# Shaping a minibinder against bacterial glutaredoxin

This site on bacterial glutaredoxin poses a mixed chemical problem. Proline and tyrosine rings offer surfaces to bury, but they lie among hydroxyls and charged side chains that need either water or a polar partner. A 91-residue helical minibinder has to accommodate both.

Target sequence: MKKVTVYTMNCCPYCTAAKKLLQQKGLTFEEVLVAEDDDATWKRLEKETGFKSMPQIFIGEKFVGGYTELARLDQSGELDELVK

Starting binder: QRLEELRREAERVAEAAIREARREGYSEEEAFAFGLAYAANVFIAAGPAEFLEEFRREYGEEYGGYEDYMRALDREAMRVARKVLRRIRRQ

Computed backbone of the complex, before any changes:
Amino acid sequence: MKKVTVYTMNCCPYCTAAKKLLQQKGLTFEEVLVAEDDDATWKRLEKETGFKSMPQIFIGEKFVGGYTELARLDQSGELDELVK
Amino acid sequence: QRLEELRREAERVAEAAIREARREGYSEEEAFAFGLAYAANVFIAAGPAEFLEEFRREYGEEYGGYEDYMRALDREAMRVARKVLRRIRRQ
Repeated sequence: MKKVTVYTMNCCPYCTAAKKLLQQKGLTFEEVLVAEDDDATWKRLEKETGFKSMPQIFIGEKFVGGYTELARLDQSGELDELVK
Repeated sequence: QRLEELRREAERVAEAAIREARREGYSEEEAFAFGLAYAANVFIAAGPAEFLEEFRREYGEEYGGYEDYMRALDREAMRVARKVLRRIRRQ
């Protein structure tokens, strides 16, 4: 199974929803909580992914997006294939 | 109106999700997040073109592209989940 990494922030309902989705699928994941004032990490993530919001979700080294993208992959069955 | 139909379905599934989470002992924050996710899933399933067109028609805002779709979806899902949670709290 590939490693799932979820970058999160405090007070983030979609971060909570993403973690719940992964838990319901029986998928383990590493959560990386990013402080709002951690400018270096926010800038690094934006440069790498193009996203300015949380959550930012990786399967292995592949960036798959935030909650909306994770949910779409799950609804299509692609999430199960990506984590194999 | 398709947005109103989607909204009603989103409300129904969000309410069911929040009530179930509360019965299972989840926190209020967790219950809200589950309701939000279930509402969002209804809008995700509708597809981006149809959702964005209905959203623009109702709110009169200019939206285009994927970032605008995500903002519109989030706004509507949040609106639904907050509305449902307030309704549940009134008993």

Every structure and binding outcome here is computed, not measured.

At the start, binder helix 2 lies across the target from Pro13, Tyr14, Thr16 and Lys20 to Tyr67, Thr68 and Arg72. Helix 3 and loop tyrosines add hydrogen bonds. Each step changes the working design, the best binder so far, and is compared with it.

## 1. A37N+N41I

On binder helix 2, Ala37 rests against target Tyr67 and Asn41 hydrogen-bonds to it. The pair of changes renders the binder far less sticky in the prediction. No reliable bound arrangement emerges. Crowding at 37 or loss of the polar group at 41 could be responsible.

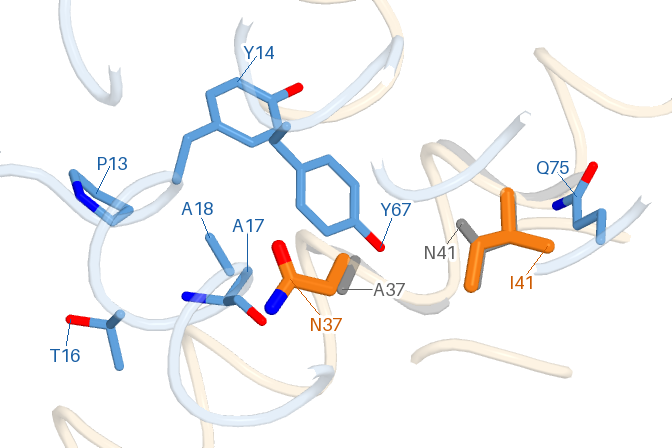
A37N+N41I laid onto the earlier pose, with old side chains gray, new ones orange and target residues, including Ala17, Tyr67 and Gln75, blue. Dashes in these pictures mark polar contacts in a single prediction; the description keeps to bonds found in a majority of the models.

## 2. L36I

Binder Leu36, on helix 2, covers target Pro13 and Tyr14. Predicted target engagement is reduced, and the binder's placement becomes uncertain. Isoleucine is as large and oily as leucine but branches nearer the backbone, suggesting that shape matters against these rings.

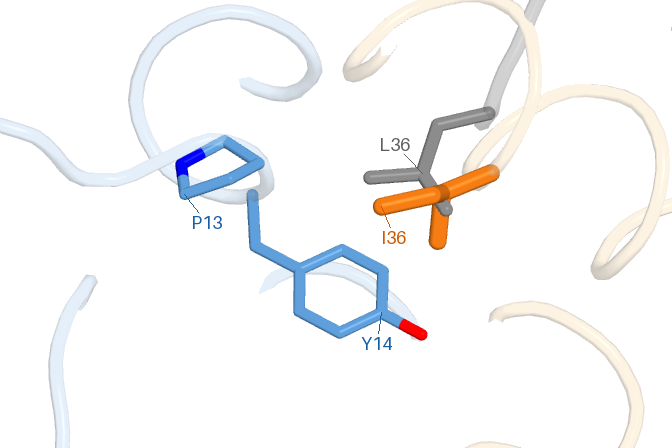
L36I beside target Pro13 and Tyr14.

## 3. L36A+D74H

Binder Leu36 shares target Tyr14 with helix 3's Asp74, which touches it and hydrogen-bonds to it. This variant is predicted to bind far less tightly, with no dependable pose. Alanine probably leaves the rings uncovered, while histidine may be a poor substitute for the carboxylate.

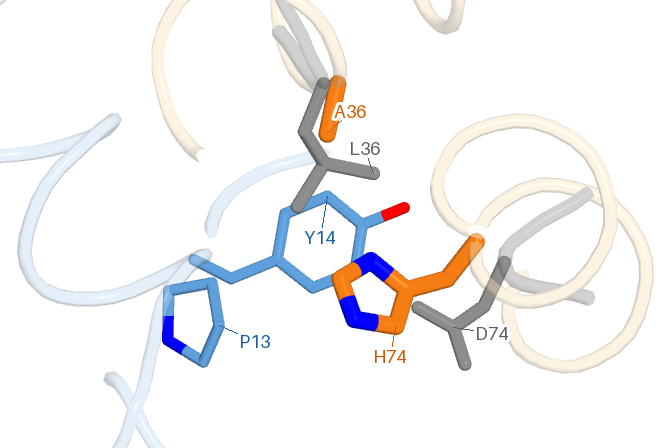
L36A+D74H laid onto the earlier pose, near target Pro13 and Tyr14.

## 4. Y69L

Binder Tyr69, on helix 3, only grazes target Thr68 and Arg72. Swapped into the working design, leucine boosts predicted binding and is carried forward.

Leu69 has no lasting target contact itself. However, binder Met70 now meets target Thr68, binder Asp74 hydrogen-bonds to that threonine, and binder Met78 reaches target Tyr14. Removing the bulky ring may let helix 3 settle more closely.

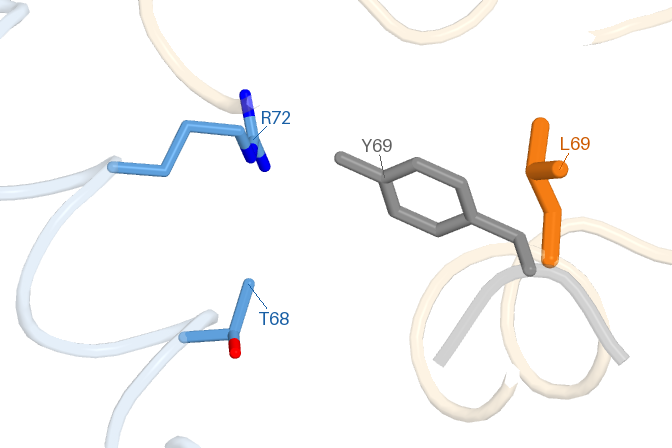
Y69L with target Thr68 and Arg72.

## 5. Y26Q

Tyr26, in a binder loop, hydrogen-bonds to target Lys20. Built into the working design, glutamine loosens modelled binding. It only brushes the lysine, which binder Glu30 now touches, and binder Ala33 loses target Pro13. Glutamine may lack the reach and rigidity to hold the bond.

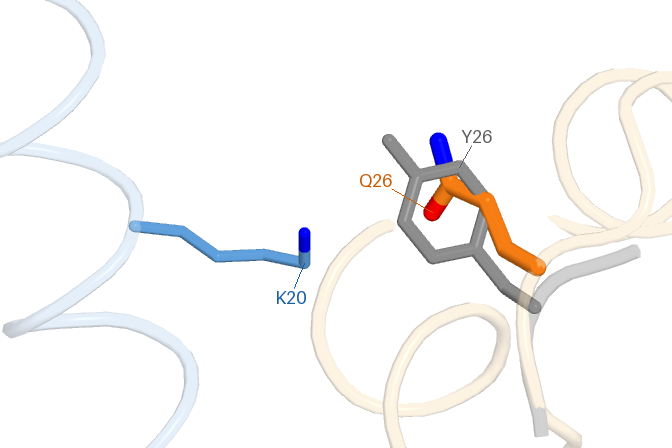
Y26Q with target Lys20.

## 6. A37V+I44V

Along binder helix 2, Ala37 meets target Tyr67, and Ile44 lies against target Thr68, Arg72 and Gln75. The two valines make the binder far less sticky in the model, with no convincing placement. A branched side chain may not fit at 37, although this step cannot separate the changes.

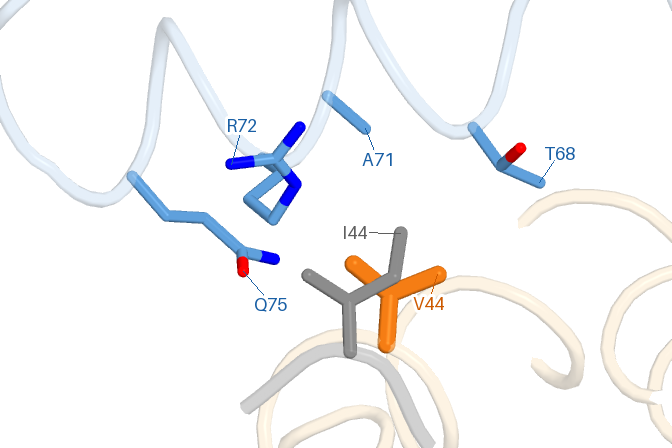
I44V among target Thr68, Ala71, Arg72 and Gln75.

## 7. A33N+D74Y

Binder Ala33, on helix 2, touches target Pro13 and Thr16, while binder Asp74 bonds to target Tyr14 and Thr68. Computed engagement drops sharply, and the complex is left ill-defined. A large ring replacing a compact hydrogen-bond acceptor is a plausible cause, though Asn33 may contribute.

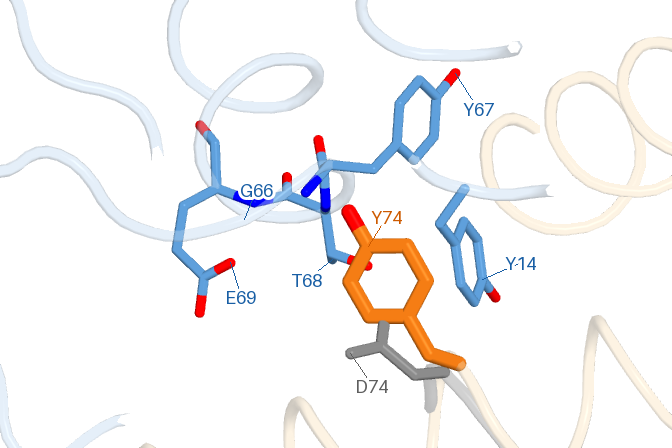
D74Y laid onto the earlier pose, near target Tyr14, Tyr67, Thr68 and Glu69.

## 8. F32M

Phe32, on binder helix 2, sits against target Pro13. The methionine variant is expected to bind far less tightly. Its contacts cannot be assigned reliably. Aromatic faces pair well with proline rings, and a flexible chain probably cannot supply the same flat surface.

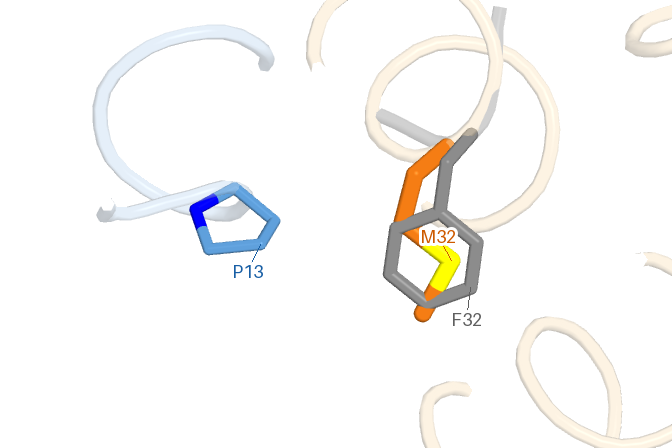
F32M beside target Pro13.

## 9. R71F+D74N

On binder helix 3, Arg71 leans on target Phe51 and forms a salt bridge with target Glu69. Binder Asp74 bonds to target Tyr14 and Thr68. Together, the swaps severely impair predicted binding, and no trustworthy pose results. Phenylalanine cannot form the salt bridge and asparagine lacks aspartate's charge, so either could disrupt this polar network.

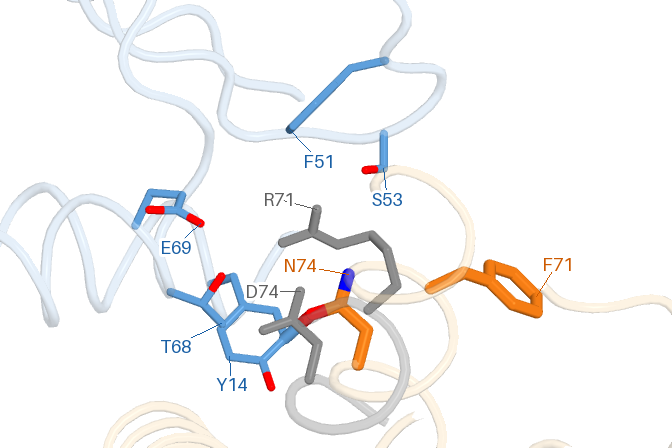
R71F+D74N with target Tyr14, Phe51, Thr68 and Glu69.

## 10. I44S

Binder Ile44 nestles among target Thr68, Arg72 and Gln75. Introducing serine greatly loosens computed binding and leaves the docking uncertain. Although those target residues are polar, their carbon portions probably need a nonpolar partner larger than serine.

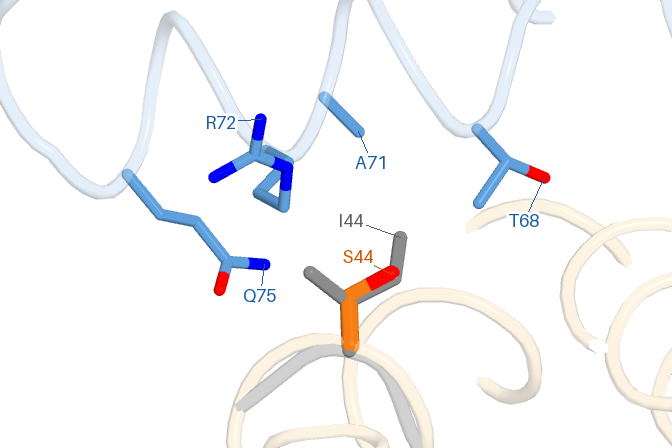
I44S laid onto the earlier pose, among target Thr68, Ala71, Arg72 and Gln75.

## 11. F34Y+Y66W

Binder Phe34, on helix 2, lies along target Lys20, and the binder's loop residue Tyr66 hydrogen-bonds to target Arg72. These changes leave the binder far less sticky by prediction, without a credible pose. Both positions stay aromatic, so the added hydroxyl at 34 or the larger, hydroxyl-free side chain at 66 may be the difficulty.

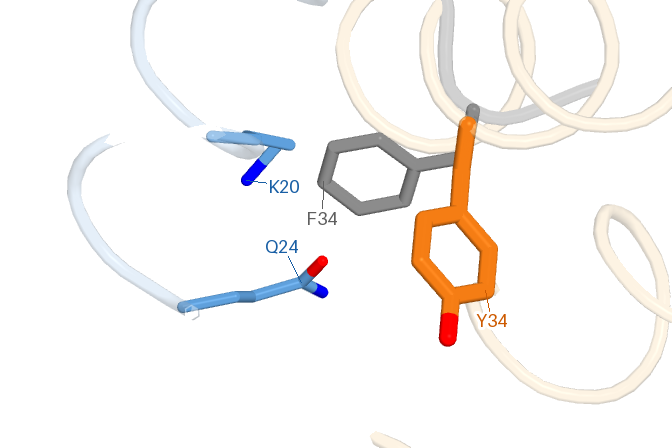
F34Y near target Lys20 and Gln24.

## 12. E9K+D74E

Binder Glu9, on helix 1, has no persistent target contact. Binder Asp74 touches target Tyr14, bonds to it through the backbone and also bonds to target Thr68. Predicted engagement improves, and both changes join the working design.

Glu74 keeps those interactions, and now also presses against target Thr68 and bonds to its backbone. The extra methylene plausibly supplies useful reach, despite bringing like charge near target Glu69. Lys9 stays off the interface, but its contribution is not isolated.

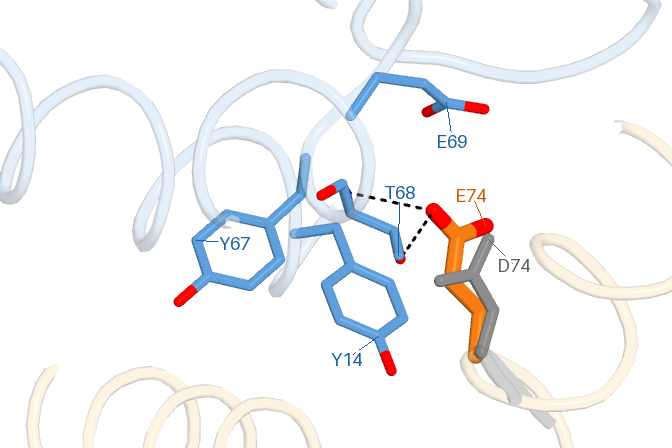
D74E with target Tyr14, Tyr67, Thr68 and Glu69.

## 13. E30D+Y66A

Binder Glu30, on helix 2, skims target Thr16, while binder Tyr66 now only brushes target Glu69 and Arg72. The variant is predicted to bind far less tightly.

Asp30 forms a salt bridge with target Lys20, and binder Ala40 meets target Tyr67. However, binder Tyr26 loses its bond to the lysine, and Ala66 holds no steady contact. The bridge may displace a more useful interaction, or Tyr66 may support the loop.

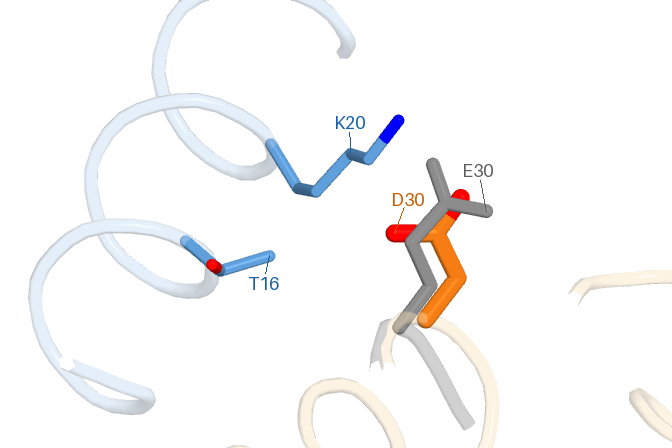
E30D near target Thr16 and Lys20.

## 14. Y66R+E74N

Binder Tyr66 lightly touches target Glu69 and Arg72, and binder Glu74 engages target Tyr14 and Thr68. Swapped in together, the changes strongly impair modelled binding.

Arg66 finds no stable partner. Asn74 still bonds to Tyr14 and Thr68, but loses the packing against that threonine and the bond to its backbone. Binder Glu67 and Arg71 leave target Phe51, and Arg71's salt bridge breaks. Helix 3 seems less well seated, through either change or both.

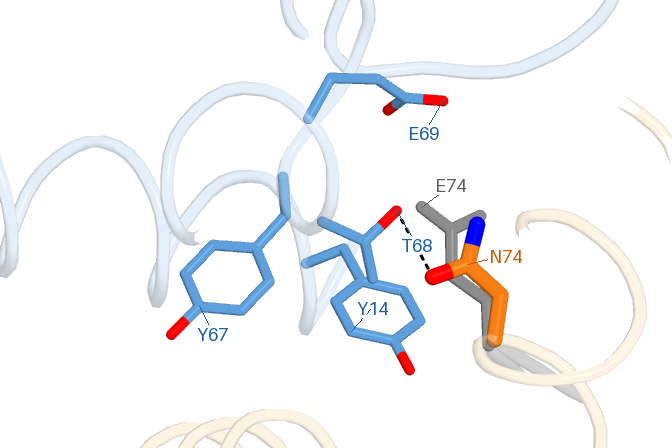
E74N with target Tyr14, Tyr67, Thr68 and Glu69.

## 15. Y26D+E74Y

Binder Tyr26 bonds to target Lys20, and binder Glu74 to target Tyr14 and Thr68. The pair renders the modelled binder far less sticky, with no well-defined complex. Aspartate may be too short at 26, and tyrosine too bulky at 74.

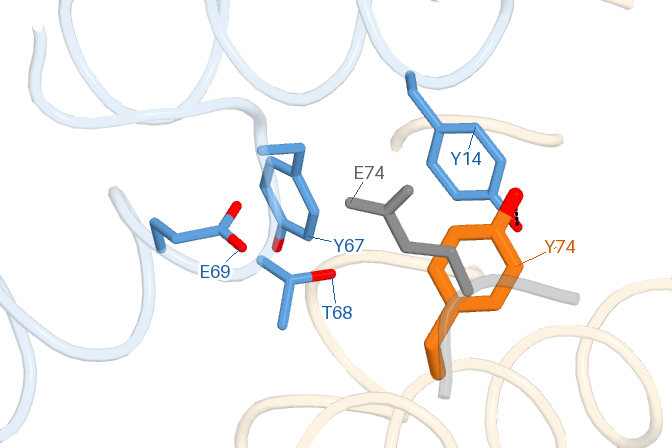
E74Y with target Tyr14, Tyr67, Thr68 and Glu69.

## 16. F34E+A37S

Binder Phe34 and Ala37 rest on target Lys20 and Tyr67, respectively. Predicted engagement is greatly reduced.

Glu34 forms a salt bridge with the lysine, while Ser37 scarcely reaches target Ala17 and Tyr67. Binder Met78 gains target Pro13, but binder Tyr26, Ala33 and Glu67 lose their links to target Lys20, Pro13 and Phe51, respectively. Charge pairing apparently does not repay the disturbed packing.

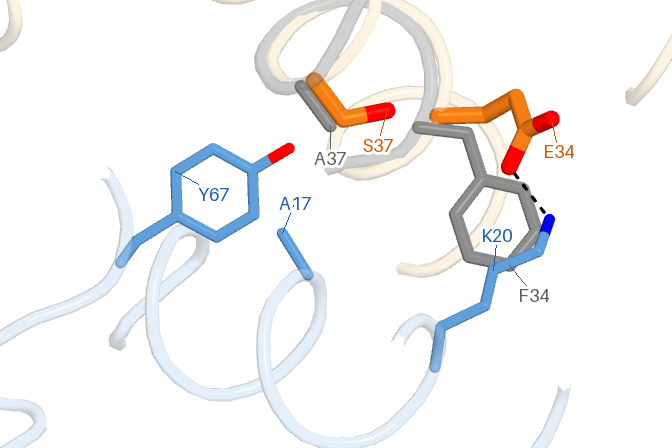
F34E+A37S near target Ala17, Lys20 and Tyr67.

## 17. I44V+E67N

Binder Ile44 contacts target Thr68, Arg72 and Gln75, and binder Glu67, on helix 3, touches target Phe51. This variant is predicted to bind more tightly and becomes the working design.

Val44 keeps the same partners, Asn67 only grazes target Phe51 and Glu69, and binder Ala40 gains target Tyr67. The smaller valine may let helix 2 approach, or removing a negative charge may ease repulsion from target Glu69. Valine's acceptance here points to A37V as the likelier problem in step 6.

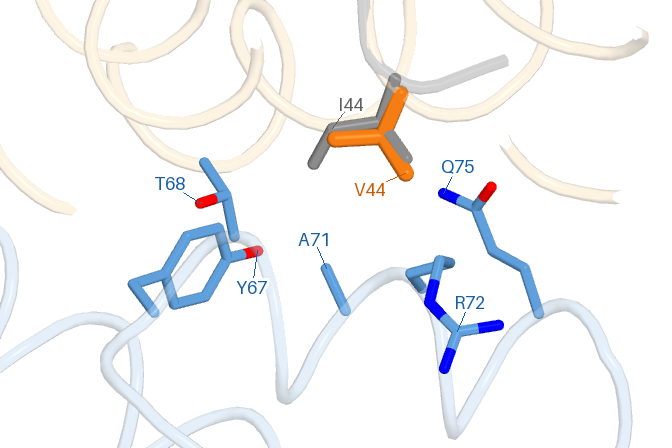
I44V among target Tyr67, Thr68, Arg72 and Gln75.

## 18. A33L+A77V

Binder Ala33 sits on target Pro13 and Thr16, and binder Ala77, on helix 3, just reaches target Tyr14. The swaps leave predicted binding about the same and are not kept. The binder adopts a different pose, with Leu33 touching only Pro13 and Val77 lacking a steady partner. Repositioning may absorb the added bulk.

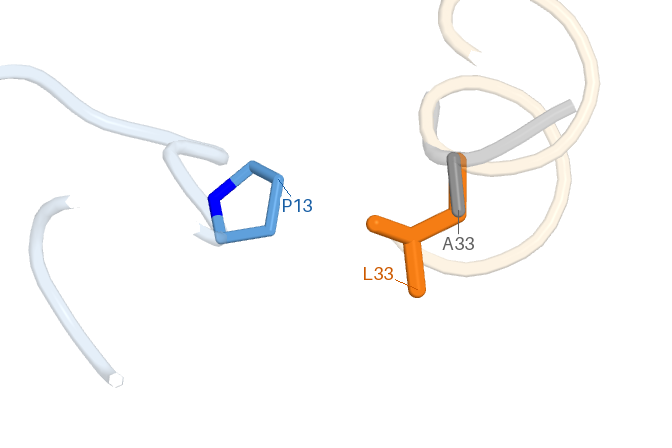
A33L beside target Pro13, with the old binder laid onto the new pose.

## 19. N41Q+R56L

On binder helix 2, Asn41 hydrogen-bonds to target Tyr67 and, through its backbone, to target Gln75. Arg56, on the same helix, has no regular target contact. Built into the working design, the changes greatly loosen predicted binding.

Gln41 keeps the Tyr67 bond but loses the one to Gln75, and Leu56 stays off the interface. That modest difference does not fully explain so large a drop.

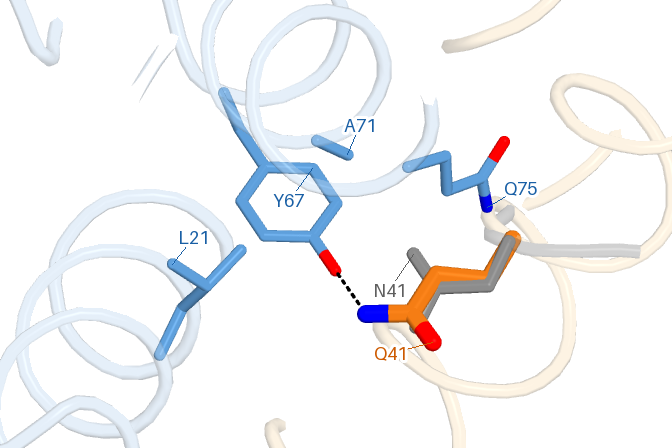
N41Q with target Leu21, Tyr67, Ala71 and Gln75.

## The resulting design

The best design is that of step 17, carrying E9K+I44V+E67N+Y69L+D74E. Its predicted binding is far better than the starting binder's, and its interface is modelled with confidence.

Final binder: QRLEELRRKAERVAEAAIREARREGYSEEEAFAFGLAYAANVFVAAGPAEFLEEFRREYGEEYGGYNDLMRALEREAMRVARKVLRRIRRQ

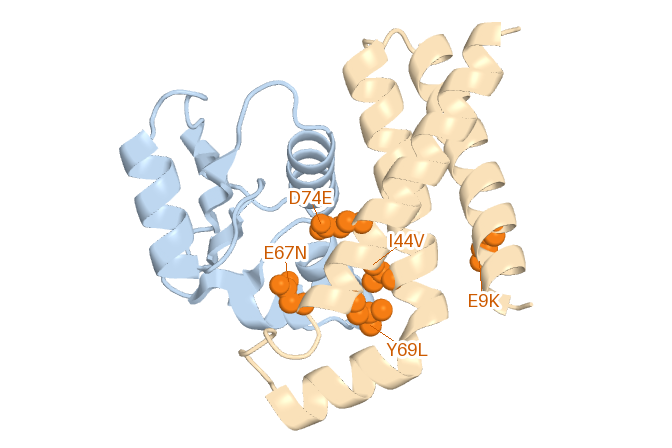
The whole final complex, with the target pale blue, the binder pale orange and side chains that differ from the start as orange spheres.

## What this target wants from a binder

On binder helix 2, the predictions favor closely fitted nonpolar side chains: an aromatic ring at 32 against target Pro13, leucine at 36 over target Pro13 and Tyr14, and valine or isoleucine at 44 against target Thr68, Arg72 and Gln75. Evidence from paired changes also supports binder Phe34 along target Lys20, with small Ala37 and hydrogen-bonding Asn41 facing target Tyr67.

On helix 3, they favor a carboxylate at 74, with glutamate reaching the backbone of target Thr68, and arginine at 71 opposite target Glu69, though neither is tested alone. Leucine is preferred to tyrosine at binder position 69, apparently helping Met70 and Met78 meet the target. In the loop, tyrosine is preferred to glutamine at 26, although its bond is not among the final contacts.

The predictions argue against serine at 44, methionine at 32 and isoleucine at 36, and less directly against enlarging 37 or putting a ring at 74. They also discourage gaining a salt bridge to target Lys20 at the expense of existing packing and hydrogen bonds.